# Fitting a nanobody to an RloB-like protein

A surface that mixes charged side chains with a few nonpolar ones poses an awkward chemical problem: a binder must cover the greasy parts without stranding the polar groups beside them. Here that surface spanned helices and a loop of an RloB-like protein from Eubacteriales, possibly one domain of it, and the binder was a 112-residue nanobody. All structures and outcomes came from computational prediction, and none was checked by experiment.

Target sequence: MIWCVFDRDDNTNAMLSKAKQVAIKEGYQIAFSNPSFEVWFLLHFNNQTTPVENCEAAIKLLKKKGRLEQYEKNKEVYEQLKPLQEAAIDRAKKRVAVLQAEHTEILSRESNPVTTVAELVEYLNSKQ

Starting nanobody: EVQLVESGGGLVQAGGSLRLSCVASGIIPKDDAMAWYRQPPGNERDWVATIGNKKTGYADSVKGRFTVSRDNAKNTLYLQMNSLEPEDTATYYCWDNDPDIWGQGTLVTVSS

Co-folded model of the target and the binder:
């Protein structure tokens, strides 16, 4: 099983649509985050539904009181996030379901915020 | 609606012990996560310990000295603090992950 992990970041809707088409053709699974992977961390702490402009904005939200106040991209955070993973998975999947019910394409700029990393996490947990 | 009320703070000498309690006014699901945070005077709020359904986590600074636990029958989260040091002086806050709410805090002062 091959998983492609990537962010909305600066990708246009055309680039995201092409990436989706390539993944379907090749049989790859996608773990996508809008605007960036930090949305996955945010969902450990609350149900983020308000748009997040970019990675820097996501990091600022992560560093708010009671979250990952000392967050840096290279810093180990697993011990703090480990007990919160089940809540994060639930929030991530519910957010995807809401966007799908609204007919919003997940691999697009309009799906802000979203992450499908929960599917990858569930896959990895099933291999234990 | 869930509301959280911390208690058990106070003045304690270094090397002493203290147990904090956090009583929830509603039913906390067994699979919900709750945590303790602390804010030292003049500093940012730091994570202390989290208890989830099956897993717990502790900050390095408290591991081995503090124990988080909960009693679902009493809707109460506990923090047992042993071998207290002056650096543990802070306001301690209870946090509930879902619905993402905070207590108002209880002050712990550790004197040398």

Numbering runs sequentially along each chain, not by an antibody scheme. At the start, the nanobody's framework met target K65, G66, E79 and Q80, CDR2 lay against target K82, P83 and L84, and CDR3 reached target F45, L84 and R91. Each mutant was compared with the parent sequence, the best design up to that point.

## K55N

Binder K55, in CDR2, rested against target K82 and P83. For K55N, the predicted binding verdict was favorable, and the mutant became the parent sequence. Asparagine kept both contacts, while binder D100 gained a salt bridge to target R67. Removing a positive charge beside a target lysine plausibly helped.

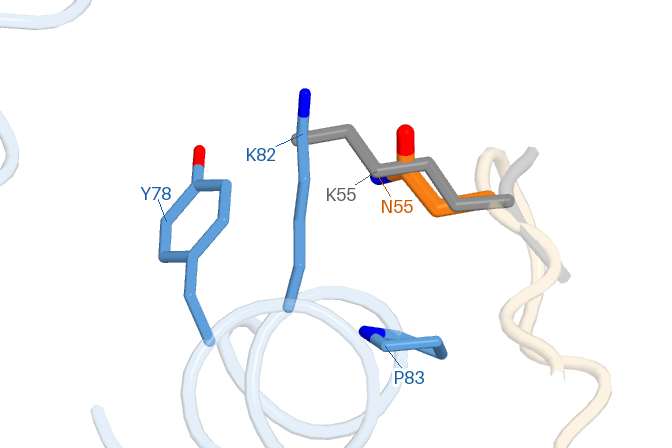
K55N near target Y78, K82 and P83, with the old side chain gray, the new one orange and target residues blue. These views use one predicted model apiece and draw its polar contacts as dashes; the text goes by what most predictions agree on, which may be fewer bonds.

## M34L/G52V

Binder M34, in CDR1, had no consistent target contact, and G52, in CDR2, only grazed target P83. After M34L/G52V, the binder was predicted to bind far more loosely. No reliable pose emerged, so the contacts offered no explanation.

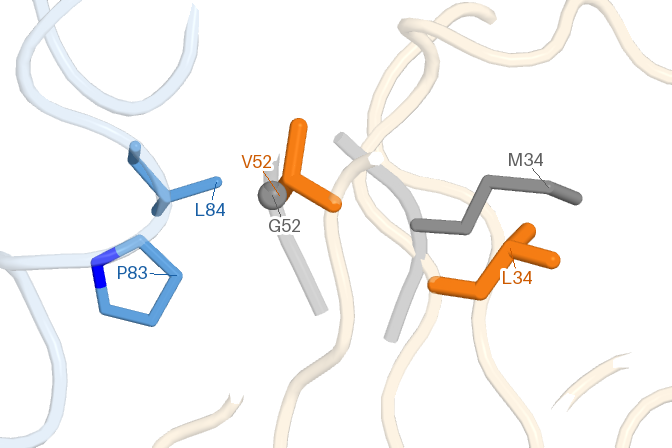
G52V and M34L, with target P83 and L84.

## N97L

In CDR3, binder N97 hydrogen-bonded to target R91, partly through its backbone. N97L seemed to diminish predicted affinity sharply. Leucine settled against target F45, but the R91 bonds vanished, as did the packing of binder W95 on target F45 and binder D100 on target N46. A nonpolar contact was apparently poor compensation for the amide's hydrogen bonding.

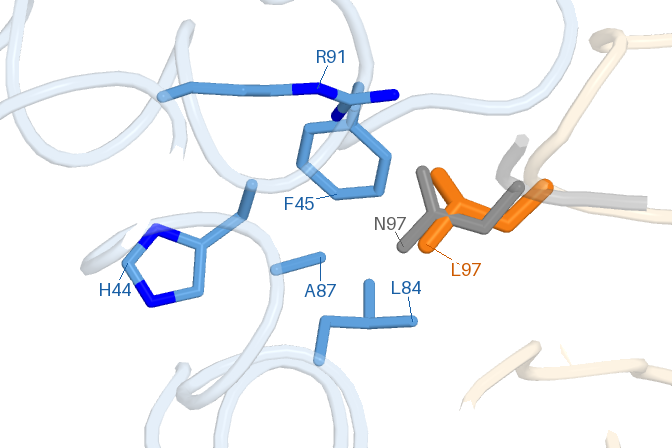
N97L among target H44, F45, L84, A87 and R91.

## D31N/G52V

This mutant paired a change at binder D31, a CDR1 residue without a lasting target contact, with valine at G52, beside target P83. The computed binding verdict was strongly unfavorable, and the pose was again uncertain. Two mutants now cast suspicion on valine in this parent sequence, though neither tested it alone.

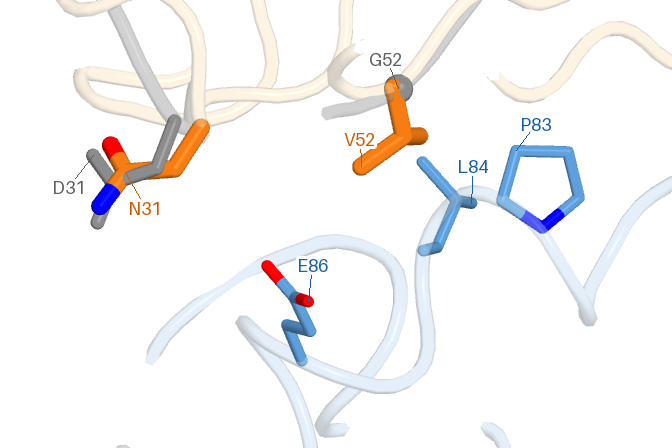
D31N/G52V overlaid on the parent's pose, with target P83, L84 and E86.

## N53D/N55S

In CDR2, binder N53 brushed target E86, and N55 lay on target K82 and P83. After N53D/N55S, the model suggested looser binding. Aspartate put a negative charge near E86, the shorter serine hardly reached its neighbors, and binder N97 lost its bonds to target R91. Repulsion and thinner packing could both have contributed.

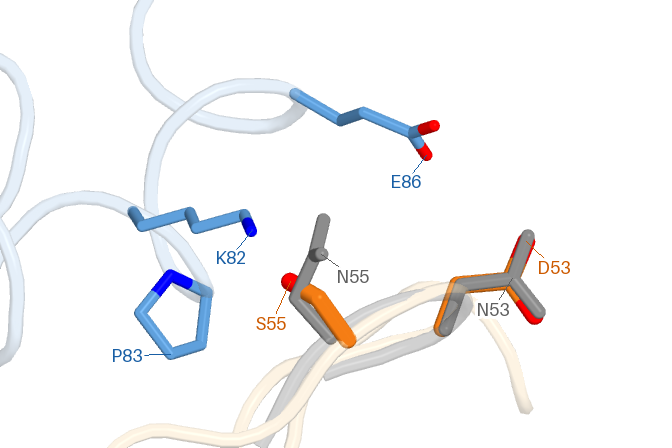
N53D and N55S beside target K82, P83 and E86.

## T50Y/N97T/D100E

Binder T50, in CDR2, sat on target P83 and L84. In CDR3, N97 bonded to target R91, while D100 touched target N46 and paired with target R67. T50Y/N97T/D100E seemed to cut predicted affinity severely, leaving no trustworthy pose. Tyrosine may have been too bulky, or the amide at 97 missed, but the effects could not be separated.

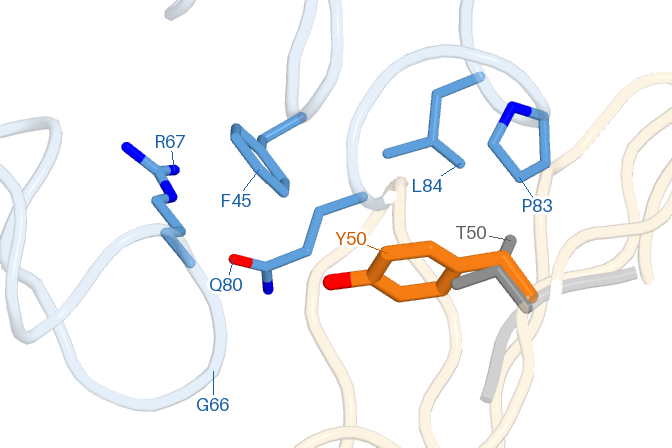
T50Y, with target F45, G66, R67, Q80, P83 and L84.

## D31G/N97L

Binder D31 had no steady partner, whereas N97 held target R91. For D31G/N97L, the modelled binding verdict was unfavorable. Glycine made no stable contact, and leucine again traded target R91 for F45. Binder D100 lost target N46 and R67, although binder T56 gained a backbone hydrogen bond to target K82. Given the single mutant, leucine was the likelier cause.

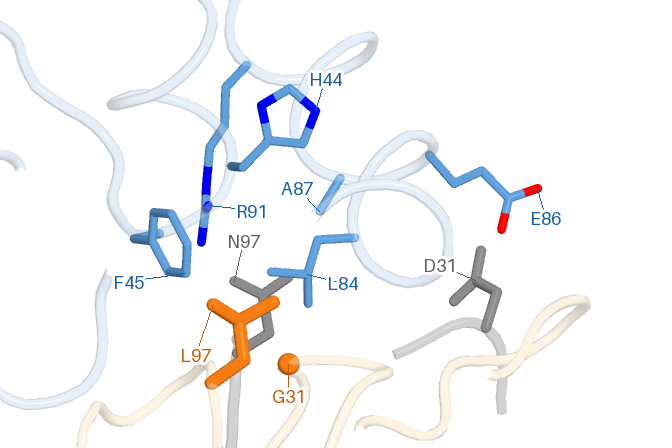
D31G and N97L, with target residues including F45, L84 and R91.

## P29S/P99L/D100E

Binder P29 in CDR1 and P99 in CDR3 lacked regular target contacts, while D100 met target N46 and R67. After P29S/P99L/D100E, the binder was expected to bind tighter, and all three mutations entered the parent sequence.

Serine and leucine made no steady contacts, and glutamate kept the R67 salt bridge but not the N46 contact. In the framework, binder R45 gained a salt bridge to target E69 and a backbone hydrogen bond to target Q70, and binder K63 paired with target E79. Binder T50 left target L84, and binder W95 left target F45. A longer acid and the loss of two rigid prolines may have let the nanobody settle with better charge pairing, but no single mutation could be credited.

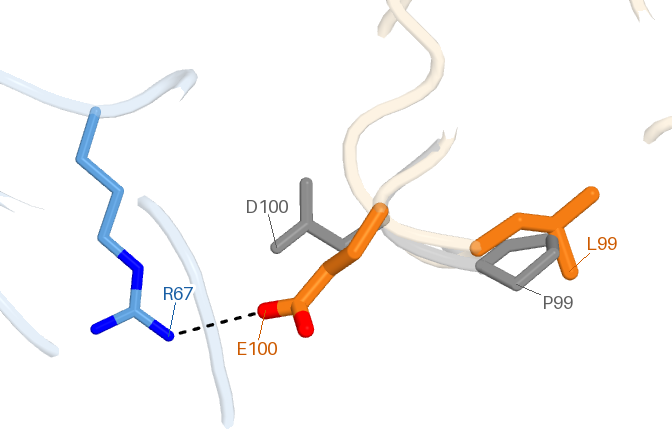
D100E and P99L with target R67, the old binder overlaid on the new pose.

## G57A

Binder G57, in CDR2, lightly touched target E79 and P83. G57A seemed to diminish predicted affinity greatly. Just one added methyl group left the model without a dependable pose, suggesting either very little room or a backbone shape that needed glycine.

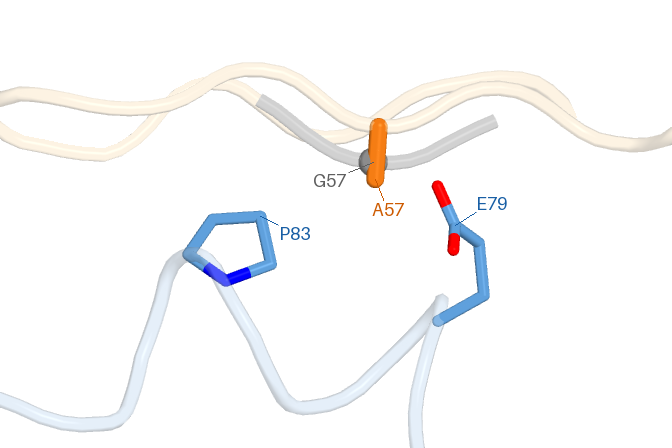
G57A next to target E79 and P83.

## G57S

Serine was next placed at the same binder glycine, by target E79 and P83. The predicted binding verdict was strongly unfavorable. Serine packed against both residues and hydrogen-bonded to the E79 backbone, but binder R45 came near the like charge of target K65, and binder N97 lost a contact with target F45. Accommodating a side chain here probably disturbed the wider interface.

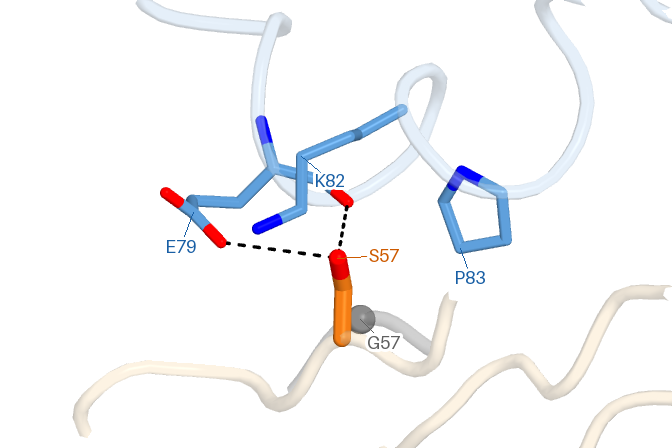
G57S with target E79, K82 and P83.

## M34L/G52V

This pair was now made in the parent sequence carrying P29S/P99L/D100E, where binder M34 still had no steady contact and G52 only skimmed target P83. After these mutations, the binder was predicted to bind tighter, and both were kept.

Valine packed on P83, leucine made no lasting contact, and binder K54 lost its packing and salt bridge with target E86. A small hydrophobic side chain suits a proline ring, yet the same pair had fared very badly before. Presumably the intervening mutations had changed the pose enough to accommodate it.

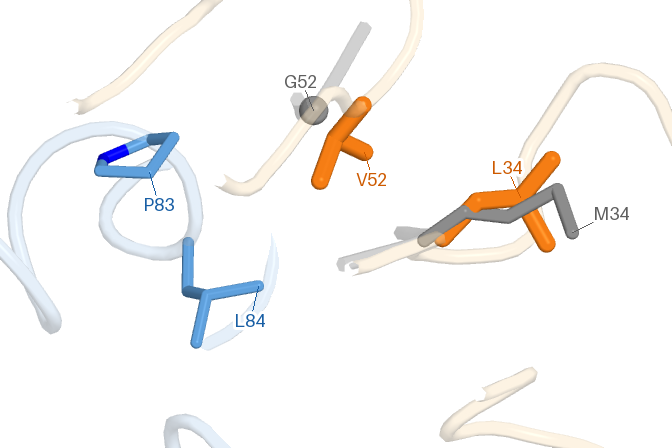
M34L and G52V alongside target P83 and L84.

## K30P/D31N/N53K

Binder K30 and D31 in CDR1, and N53 in CDR2, had no persistent target contacts at this stage. K30P/D31N/N53K seemed to leave predicted affinity intact, and the parent sequence was retained. The replacements found no partners either, which probably explained the indifference to their charge.

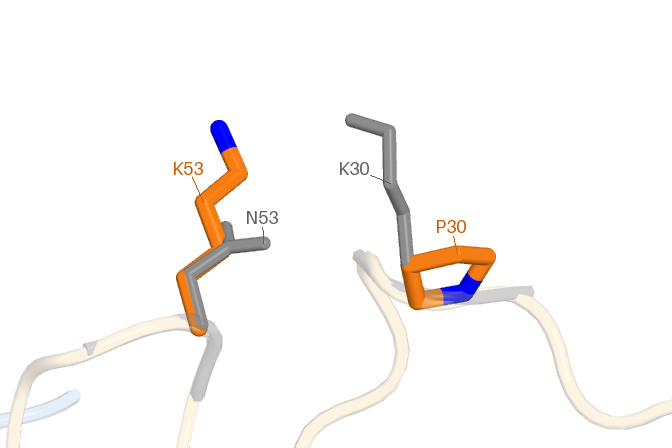
N53K and K30P, with no target residue close enough to draw.

## N53K

Binder N53, still without a target partner, was then changed alone. For N53K, the computed binding verdict was neutral, and it was not adopted. Lysine formed no steady contact, and binder D60 came near the like charge of target E76 with no evident net cost.

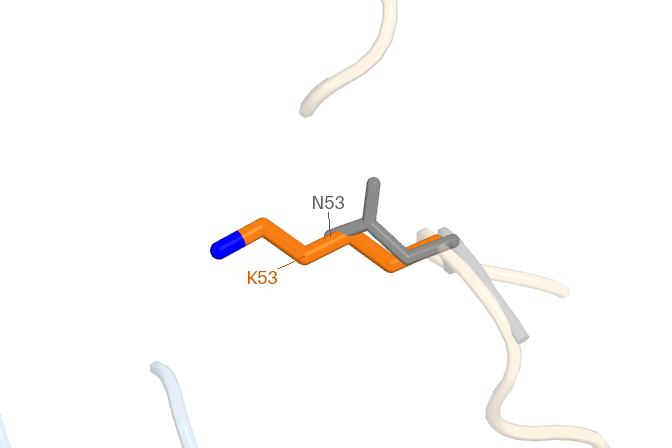
N53K, with no target residue within drawing range.

## A33Y/G57R/N97E

Binder A33, in CDR1, grazed target L84, and G57 grazed target E79 and P83. Binder N97 by now lay against target F45 and hydrogen-bonded to its backbone. After A33Y/G57R/N97E, the binder was expected to bind much more loosely, and no convincing pose was found. Arginine was an obvious suspect, since even alanine had been poorly tolerated at 57, but the other mutations may also have hurt.

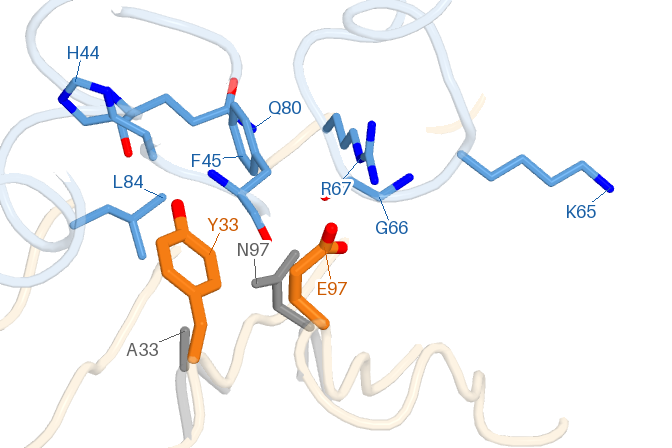
N97E and A33Y overlaid on the parent's pose, with target residues including F45 and L84.

## N55Y/T56M/W95Q

In CDR2, binder N55 rested on target P83, and T56 just reached target K82 and P83. Binder W95, in CDR3, covered target G66 and hydrogen-bonded to its backbone. N55Y/T56M/W95Q seemed to reduce predicted affinity drastically. With the pose unresolved, the loss of the broad indole and crowding in CDR2 were both possible causes.

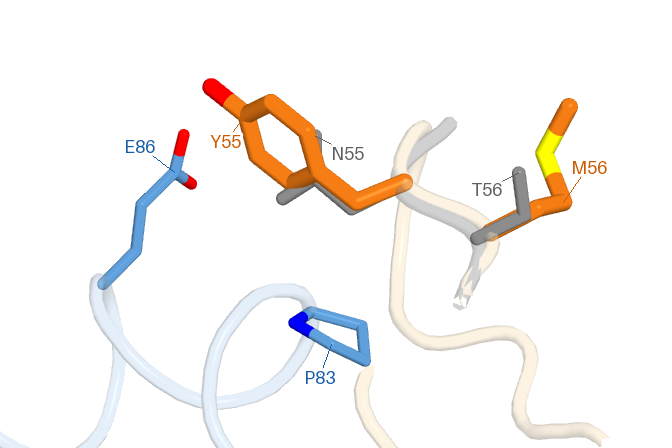
N55Y and T56M overlaid on the parent's pose, with target P83 and E86.

## D32N/V52A/N53K

Binder V52 packed against target P83, while D32 in CDR1 and N53 had no stable contacts. For D32N/V52A/N53K, the modelled binding verdict was unfavorable. Alanine still touched P83, and the other two replacements found no partners. Binder K54 regained its salt bridge to target E86, and binder E44 and W95 met target Q70 and K65, respectively. Since N53K alone was neutral, alanine's smaller surface or D32N was the likelier cause, though the contacts did not settle it.

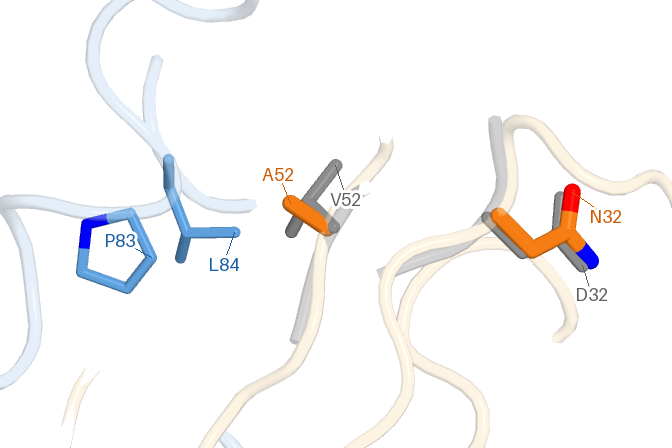
V52A and D32N, with target P83 and L84.

## What this target wants from a binder

The best design carried P29S/M34L/G52V/K55N/P99L/D100E. It was predicted to bind far better than the starting nanobody, with a confidently modelled interface.

Final nanobody: EVQLVESGGGLVQAGGSLRLSCVASGIISKDDALAWYRQPPGNERDWVATIVNKNTGYADSVKGRFTVSRDNAKNTLYLQMNSLEPEDTATYYCWDNDLEIWGQGTLVTVSS

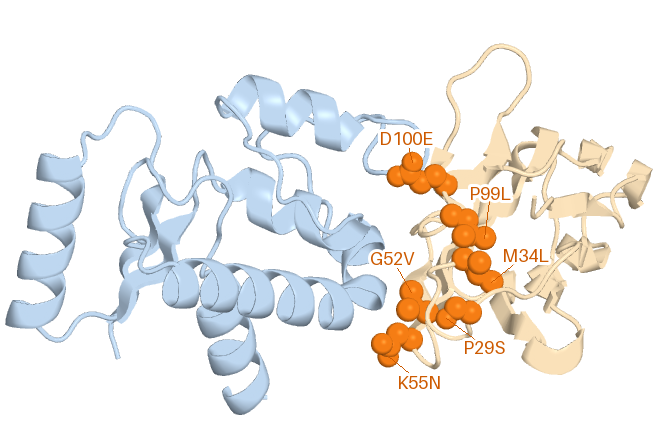
The final complex, with the target pale blue, the binder pale orange and the side chains that differ from the start as orange spheres.

The predictions favored aromatic cover for the target's loop and neighboring helix. Binder Y37, W95 and W102 lay over target G66, the first two hydrogen-bonding to its backbone, and binder W47 lay on target E79 and Q80. Complementary charges flanked them: binder R45 with target E69, binder K63 with target E79, and binder E100 with target R67. Most of these residues were never varied, so their importance was inferred from contacts.

Around target P83, the predictions favored modest, uncharged side chains at binder T50, V52 and N55, with glycine kept at 57. Binder position 97 did best as asparagine, whose amide could hydrogen-bond to the target, ultimately at the F45 backbone.

They argued against a side chain at binder 57 or leucine at 97 and, less firmly, against an acid facing target E86, bulky CDR2 substitutions or replacing binder W95. Valine at 52 was favored only alongside M34L and after P29S/P99L/D100E, so that preference should be rechecked in any other background.